# A helical minibinder against pseudoazurin

The starting design is a 63-residue minibinder whose first two helices lie against pseudoazurin, a copper-binding electron carrier from Alphaproteobacteria. Every structure and outcome here is a model's prediction, plausible but never checked by experiment.

Target sequence: MIRTLTTSVALATLLAGAAFAETFEVQMLNKGSDGERMVFEPAFIQAAPGDTIKFIASDKGHNAETAKGMLPDGAEPFKGKINEEIEVTLDTEGVYGVICKPHYAMGMVMTIAVGDVEIPEDFLEGRVPKKAKARFTAQLENF

Starting design: GSEEAMKAQMIEWIEEAAKAMKSEEEFEDYREGMRDQYEDDEVELRLLDEAFEIVLQRMAERQ

From the binder's first helix, Trp13 rests on the target's Pro102, while Glu16 and Ala20 hydrogen-bond to the target's His103 and Arg37. Just beyond that helix, Met21 touches the target's Met106. The binder's second helix lays Tyr30, Met34, Gln37 and Tyr38 along the target stretch from Lys101 to Met106. The binder's Asp29, Asp36 and Asp40 form salt bridges with the target's Lys130, Arg127 and Lys68, respectively.

Each mutant is made from, and compared with, the baseline, meaning the best design so far. Substitutions are always in the binder.

## Around the target's Ala105 and Met106

How does M34Q, in the second helix, compare with the starting design?

Result: The mutant is inferior by the score. The binder's Met34 packs on the target's Ala105, and with glutamine the model finds no reliable placement. A polar amide may cover that methyl group less well, at least in this background.

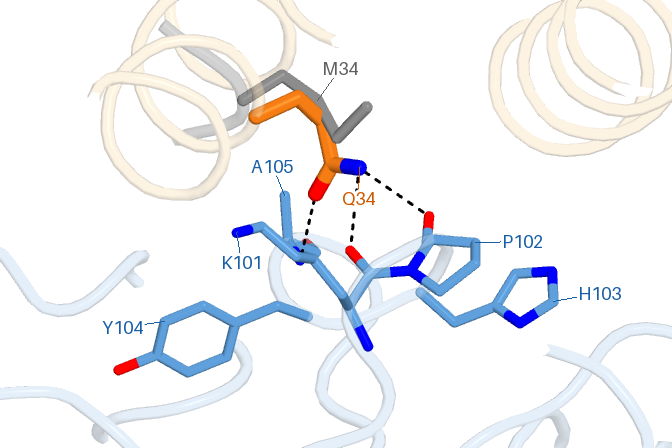
M34Q beside the target's Pro102, Tyr104 and Ala105, with the old side chain gray, the new one orange and target residues blue. These views use one predicted model apiece and draw its polar contacts as dashes; the text counts only contacts that most of the models share.

What does A17F do in the first helix?

Result: The predicted effect is strongly negative. The binder's Ala17 only grazes the target's Met106, and phenylalanine leaves the binding mode uncertain. There is probably too little room here for a ring.

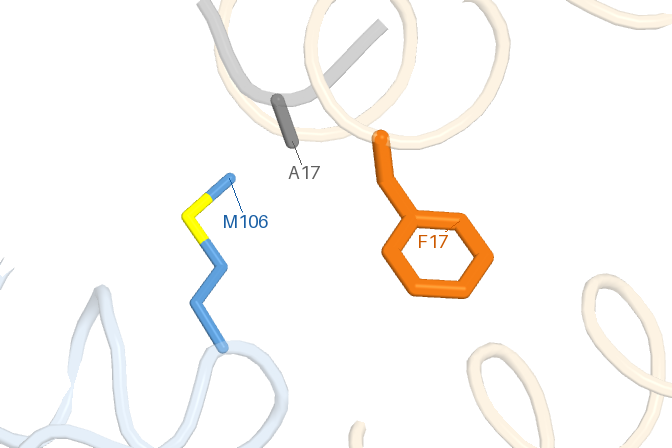
A17F and the target's Met106.

How does K19E, in the same helix, fare?

Result: The mutant is superior by the score and becomes the baseline. Neither side chain holds a target contact. Elsewhere, the binder's Glu16 and Ala17 now pack on the target's Met38 and Met106, respectively, while its Ala20 loses the backbone hydrogen bond to the target's Arg37. The charge reversal may suit a site rich in lysine and arginine, though any benefit appears indirect.

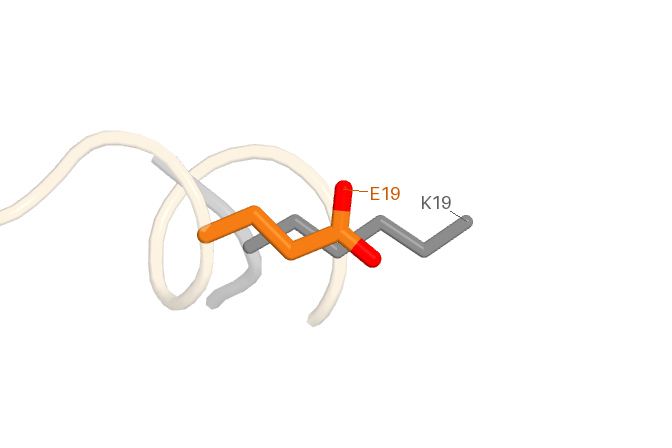
K19E, with no target residue near enough to be drawn.

What follows from Y30Q in the second helix?

Result: By the score, this mutant is far inferior. The binder's Tyr30 spans the target's Ala105 and Met106, whereas the glutamine version has no dependable pose. A broad ring seems to cover this nonpolar patch in a way a slender amide cannot.

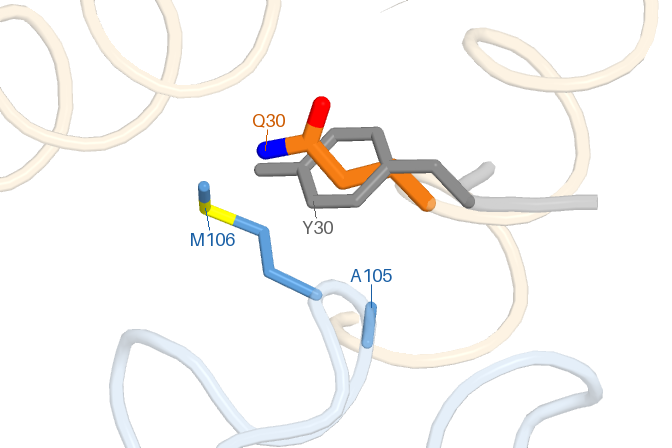
Y30Q with the target's Ala105 and Met106.

## Around the target's Lys101, Pro102 and Arg127

What is the effect of Q37T, late in the second helix?

Result: The predicted effect is strongly positive, and Q37T joins K19E in the baseline. The binder's Gln37 hydrogen-bonds to the backbone of the target's Lys101 and packs on its Tyr104. Threonine gives up that bond and packs on both residues.

The binder's Trp13 also gains the target's Ile82, and its Glu39 pairs with the target's Lys68, although its Met21 leaves the target's Met106. A short, branched side chain may let the helix settle more snugly, outweighing the lost hydrogen bond.

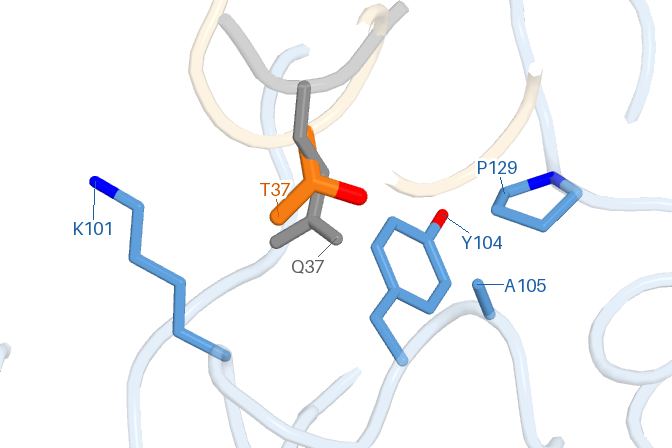
Q37T among the target's Lys101, Tyr104, Ala105 and Pro129.

How does the first helix respond to W13R?

Result: The mutant is far inferior by the score. The binder's Trp13 lies on the target's Ile82 and Pro102, and with arginine no convincing complex emerges. Both partners are nonpolar, so a flexible, charged side chain is probably a poor stand-in for the flat indole.

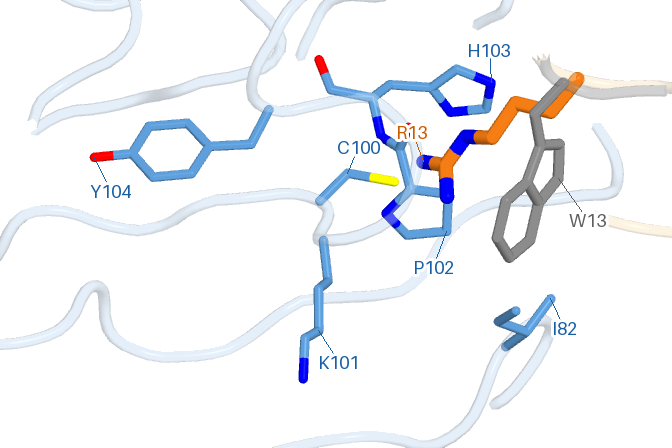
W13R, laid onto the earlier design's pose, near the target's Ile82 and Pro102.

What happens with Y38E, at the end of the second helix?

Result: Here the predicted effect is strongly negative. The binder's Tyr38 packs on the target's Lys101. Glutamate could in principle pair with that lysine, yet the model cannot place the mutant with confidence. What counts here may be a ring against the lysine's hydrocarbon stem.

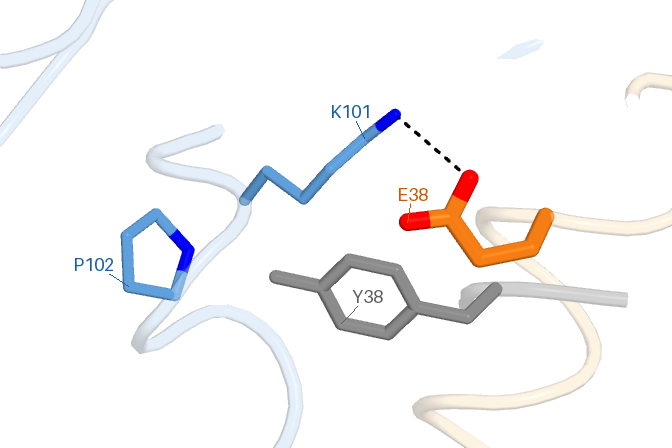
Y38E beside the target's Lys101 and Pro102.

How does D36E, in the second helix, compare?

Result: The score is essentially unchanged, and the baseline keeps Asp36. Both acids pack on the target's Arg127 and form a salt bridge with it, so the extra methylene appears tolerable. Other contacts trade off: for example, the binder's Met21 regains the target's Met106 while its Trp13 loses the target's Ile82.

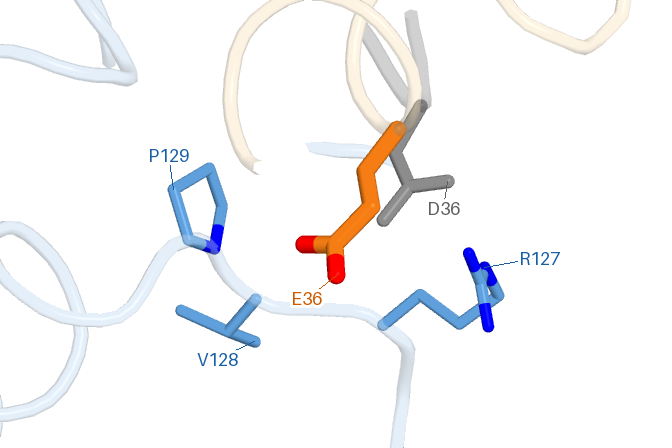
D36E with the target's Arg127, Val128 and Pro129.

What does Y38F do?

Result: The predicted effect is neutral, so the baseline stands. Phenylalanine packs on the target's Lys101 as tyrosine does, and the binder's Asp40 adds packing on the target's Lys68. The tyrosine hydroxyl seems dispensable.

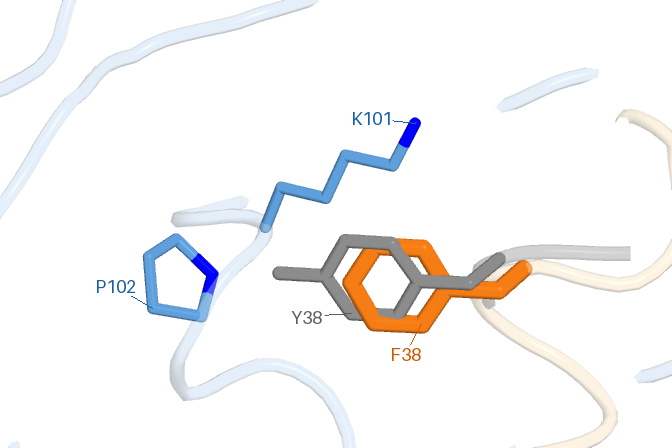
Y38F next to the target's Lys101 and Pro102.

And how does Y38W fare?

Result: This mutant is level with the baseline and is not kept. Tryptophan also rests on the target's Lys101. The binder's Glu39 gains packing on the target's Arg127, and its Asp41 a salt bridge with the target's Lys101, to no net advantage. Three rings perform alike where glutamate does badly, suggesting that aromatic surface matters more than exact size.

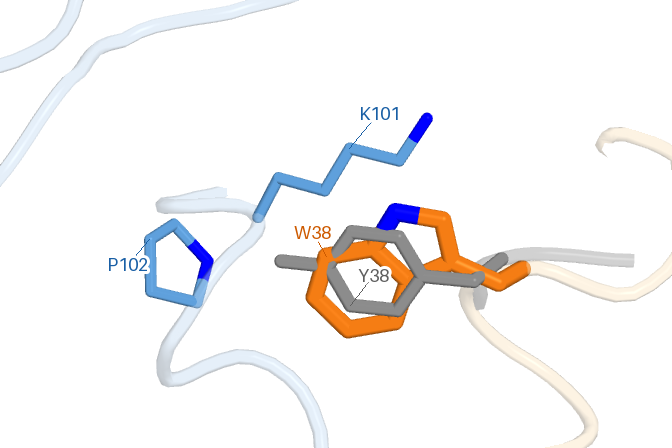
Y38W against the target's Lys101 and Pro102.

## Along the binder's second helix

What is the combined effect of D29E+M34Q?

Result: The double mutant is far inferior by the score. Like Asp29, the binder's Glu29 forms a salt bridge with the target's Lys130. Its Gln34 still packs on the target's Ala105 and adds a hydrogen bond to the backbone of the target's Pro102. These contacts do not explain the decline, and neither substitution is tested alone on this baseline.

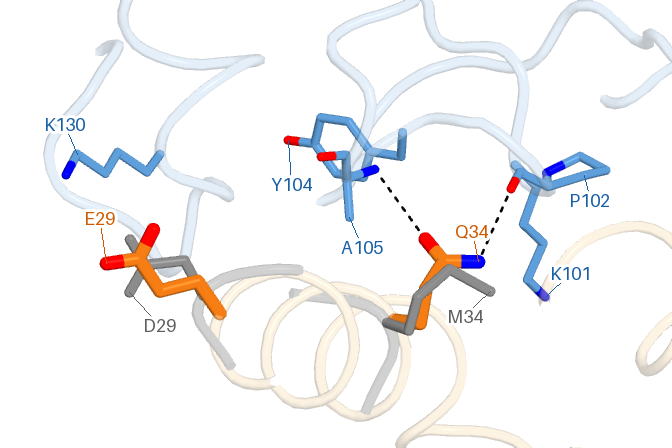
D29E+M34Q with the target's Pro102, Ala105 and Lys130.

What comes of E26F?

Result: The predicted effect is strongly negative. The binder's Glu26 has no lasting target contact, while Phe26 just brushes the target's Gly61, with the binder in a different pose. Exchanging an acid for a greasy ring may encourage another, poorer way of docking.

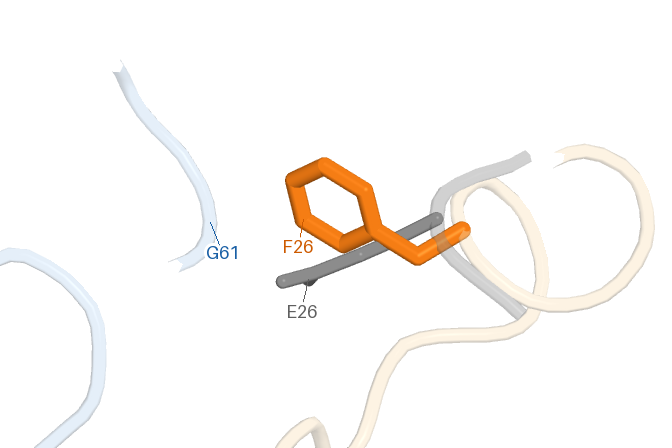
E26F and the target's Gly61, with the old binder laid onto the new pose.

How does T37A compare with the baseline?

Result: By the score it is far inferior. The binder's Thr37 packs on the target's Lys101 and Tyr104, and alanine leaves the pose unresolved. Shortness alone therefore seems not to be threonine's advantage: its branch probably fills a space that glutamine fits less neatly and alanine leaves empty.

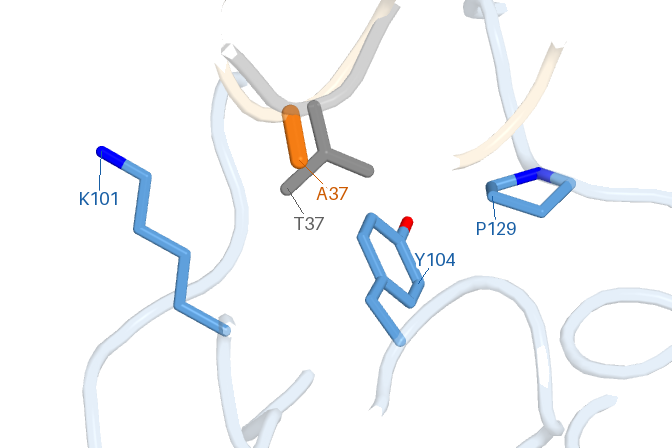
T37A, laid onto the earlier design's pose, near the target's Lys101, Tyr104 and Pro129.

What about M34Q+D49S, spanning the second and third helices?

Result: The predicted effect is negligible, and neither substitution is retained. The binder's Gln34 keeps methionine's contact with the target's Ala105, and position 49 stays clear of the target. The binder's Ala20 and Met21 pick up the target's Arg37 and Met106, respectively. Glutamine at position 34 can evidently be accommodated in some settings, but this pair does not show that D49S is the reason.

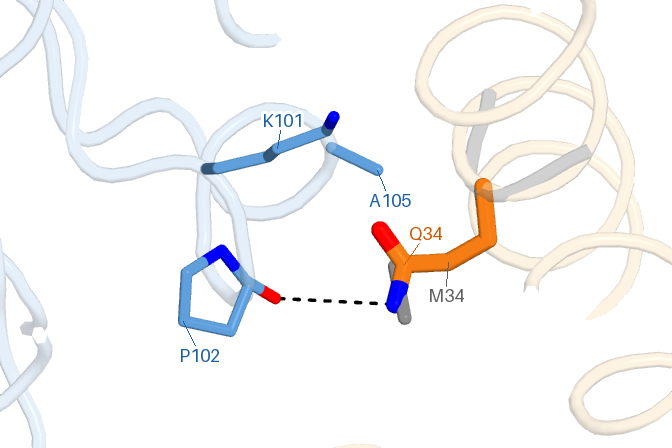
M34Q near the target's Lys101, Pro102 and Ala105.

## Near the target's Arg37 and across the binder's helices

How does M21I+E42A fare, with one substitution in the first loop and one in the third helix?

Result: The mutant is superior by the score, and both substitutions enter the baseline. Neither position keeps a steady target contact before or after, and the binder's Glu39 loses its salt bridge with the target's Lys68. The contacts offer no explanation. The binder's own fold may benefit, but the credit cannot be divided between the two substitutions.

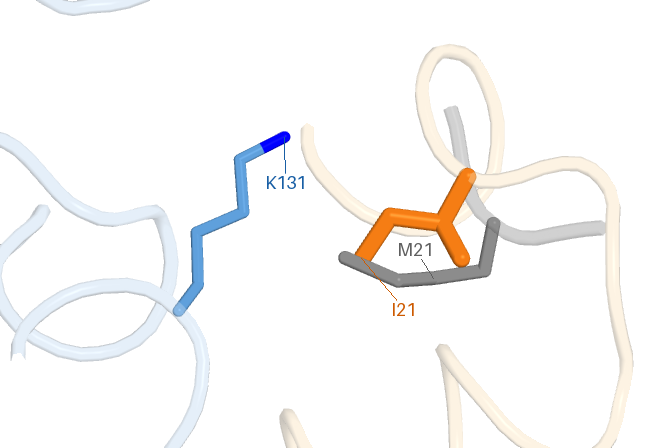
M21I and the target's Lys131.

What does A20F do at the end of the first helix?

Result: The score scarcely moves, and Ala20 stays in the binder. Alanine and phenylalanine both pack on the target's Arg37. Unlike position 17, this spot seems to have room for a ring, though it gains nothing from one.

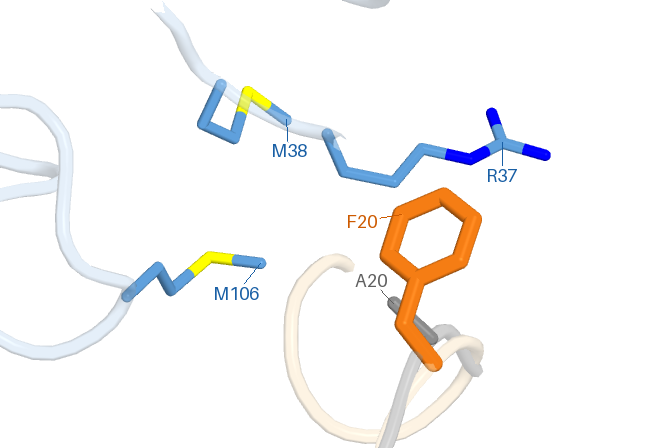
A20F with the target's Arg37, Met38 and Met106.

What is the outcome of Y30I+E44A, in the second and third helices?

Result: The predicted effect is strongly negative. The binder's Tyr30 covers the target's Ala105 and Met106, its Glu44 only skims the target's Lys101, and the mutant has no trustworthy pose. Given Y30Q, loss of the ring is the likelier cause, although E44A may contribute.

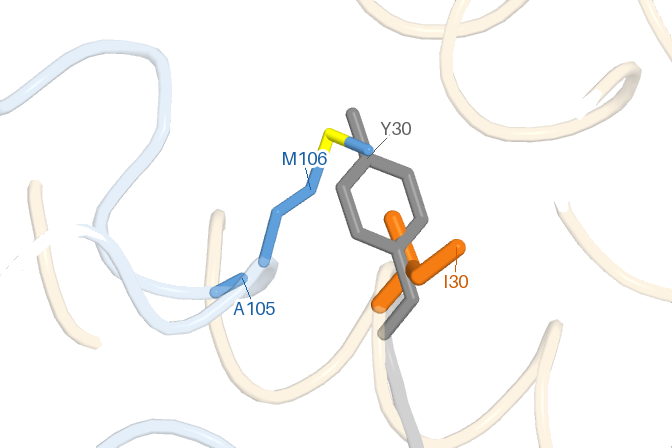
Y30I, laid onto the earlier design's pose, beside the target's Ala105 and Met106.

How does E32A, in the second helix, compare?

Result: This mutant is inferior by the score. Neither glutamate nor alanine holds a target contact here, so direct contacts cannot account for the result. The acid may support the binder's helix or complement the site's positive charge from a distance.

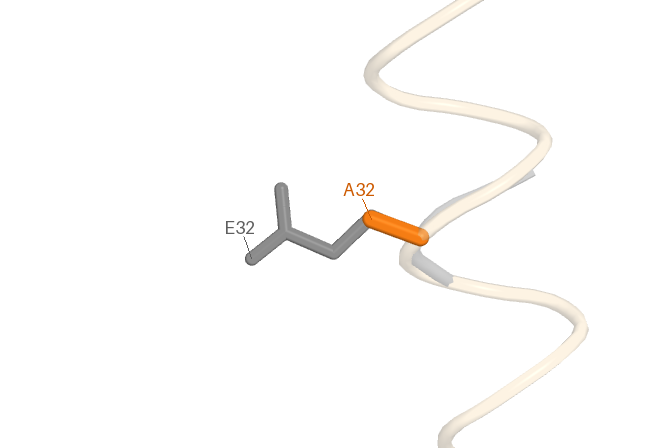
E32A, with no target residue close enough to appear.

What is the effect of A20V, in the first helix?

Result: The mutant roughly ties with the baseline, which is retained. Valine packs on the target's Arg37 just as alanine and phenylalanine do, suggesting that this position is indifferent to the size of a nonpolar side chain.

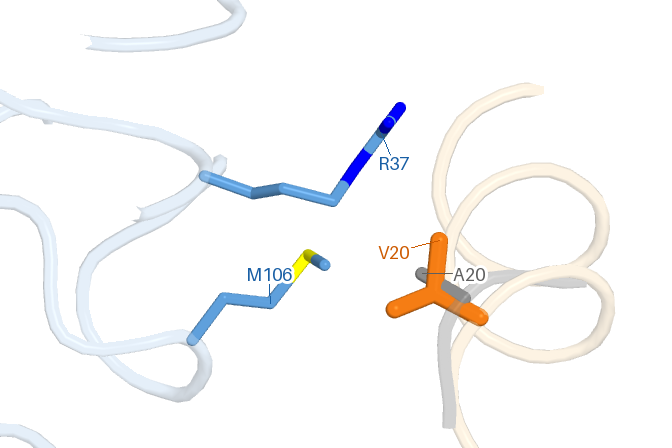
A20V beside the target's Arg37 and Met106.

## What pseudoazurin wants from a binder

The best design overall carries K19E+M21I+Q37T+E42A. It is far superior to the start by the score, and its interface is predicted with confidence.

Final design: GSEEAMKAQMIEWIEEAAEAIKSEEEFEDYREGMRDTYEDDAVELRLLDEAFEIVLQRMAERQ

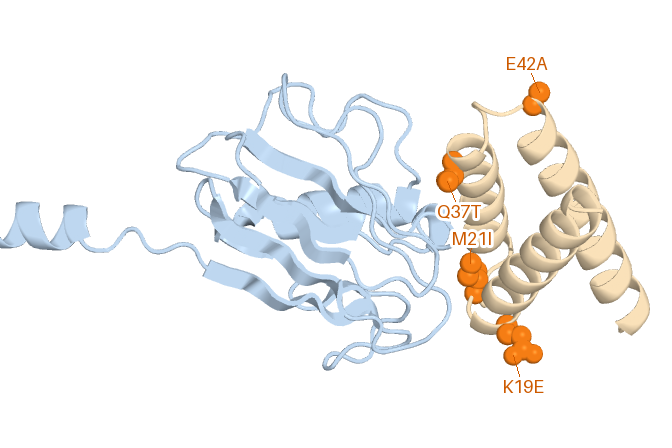
The whole final complex, with the target pale blue, the binder pale orange and side chains that differ from the start as orange spheres.

The predictions favor a core of rings and closely fitted small residues. The binder's Trp13 covers the target's Ile82 and Pro102, and its Tyr30 covers the target's Ala105 and Met106. Binder position 38 calls for an aromatic side chain against the target's Lys101, with tyrosine, phenylalanine and tryptophan about equal. Threonine is the best residue tried at binder position 37, against the target's Lys101 and Tyr104. Binder position 17 appears to need a small residue, while position 20 accepts several sizes. Methionine is the safer choice at binder position 34, where glutamine's results vary with context.

Around that core, the modelled interface relies on acids. The binder's Glu16 hydrogen-bonds to the target's His103, its Asp29 pairs with the target's Lys130, its Asp36 and Glu39 with the target's Arg127, and its Asp40 with the target's Lys68. Glutamate serves equally at binder position 36, and is favored at positions 19 and 32 despite making no steady contact.

The predictions argue against replacing the binder's interface rings with polar or charged side chains, adding a ring at position 17 or 26, and trimming position 37 to alanine. They also give little reason to chase extra hydrogen bonds or salt bridges, since the largest predicted gain trades a hydrogen bond for more packing.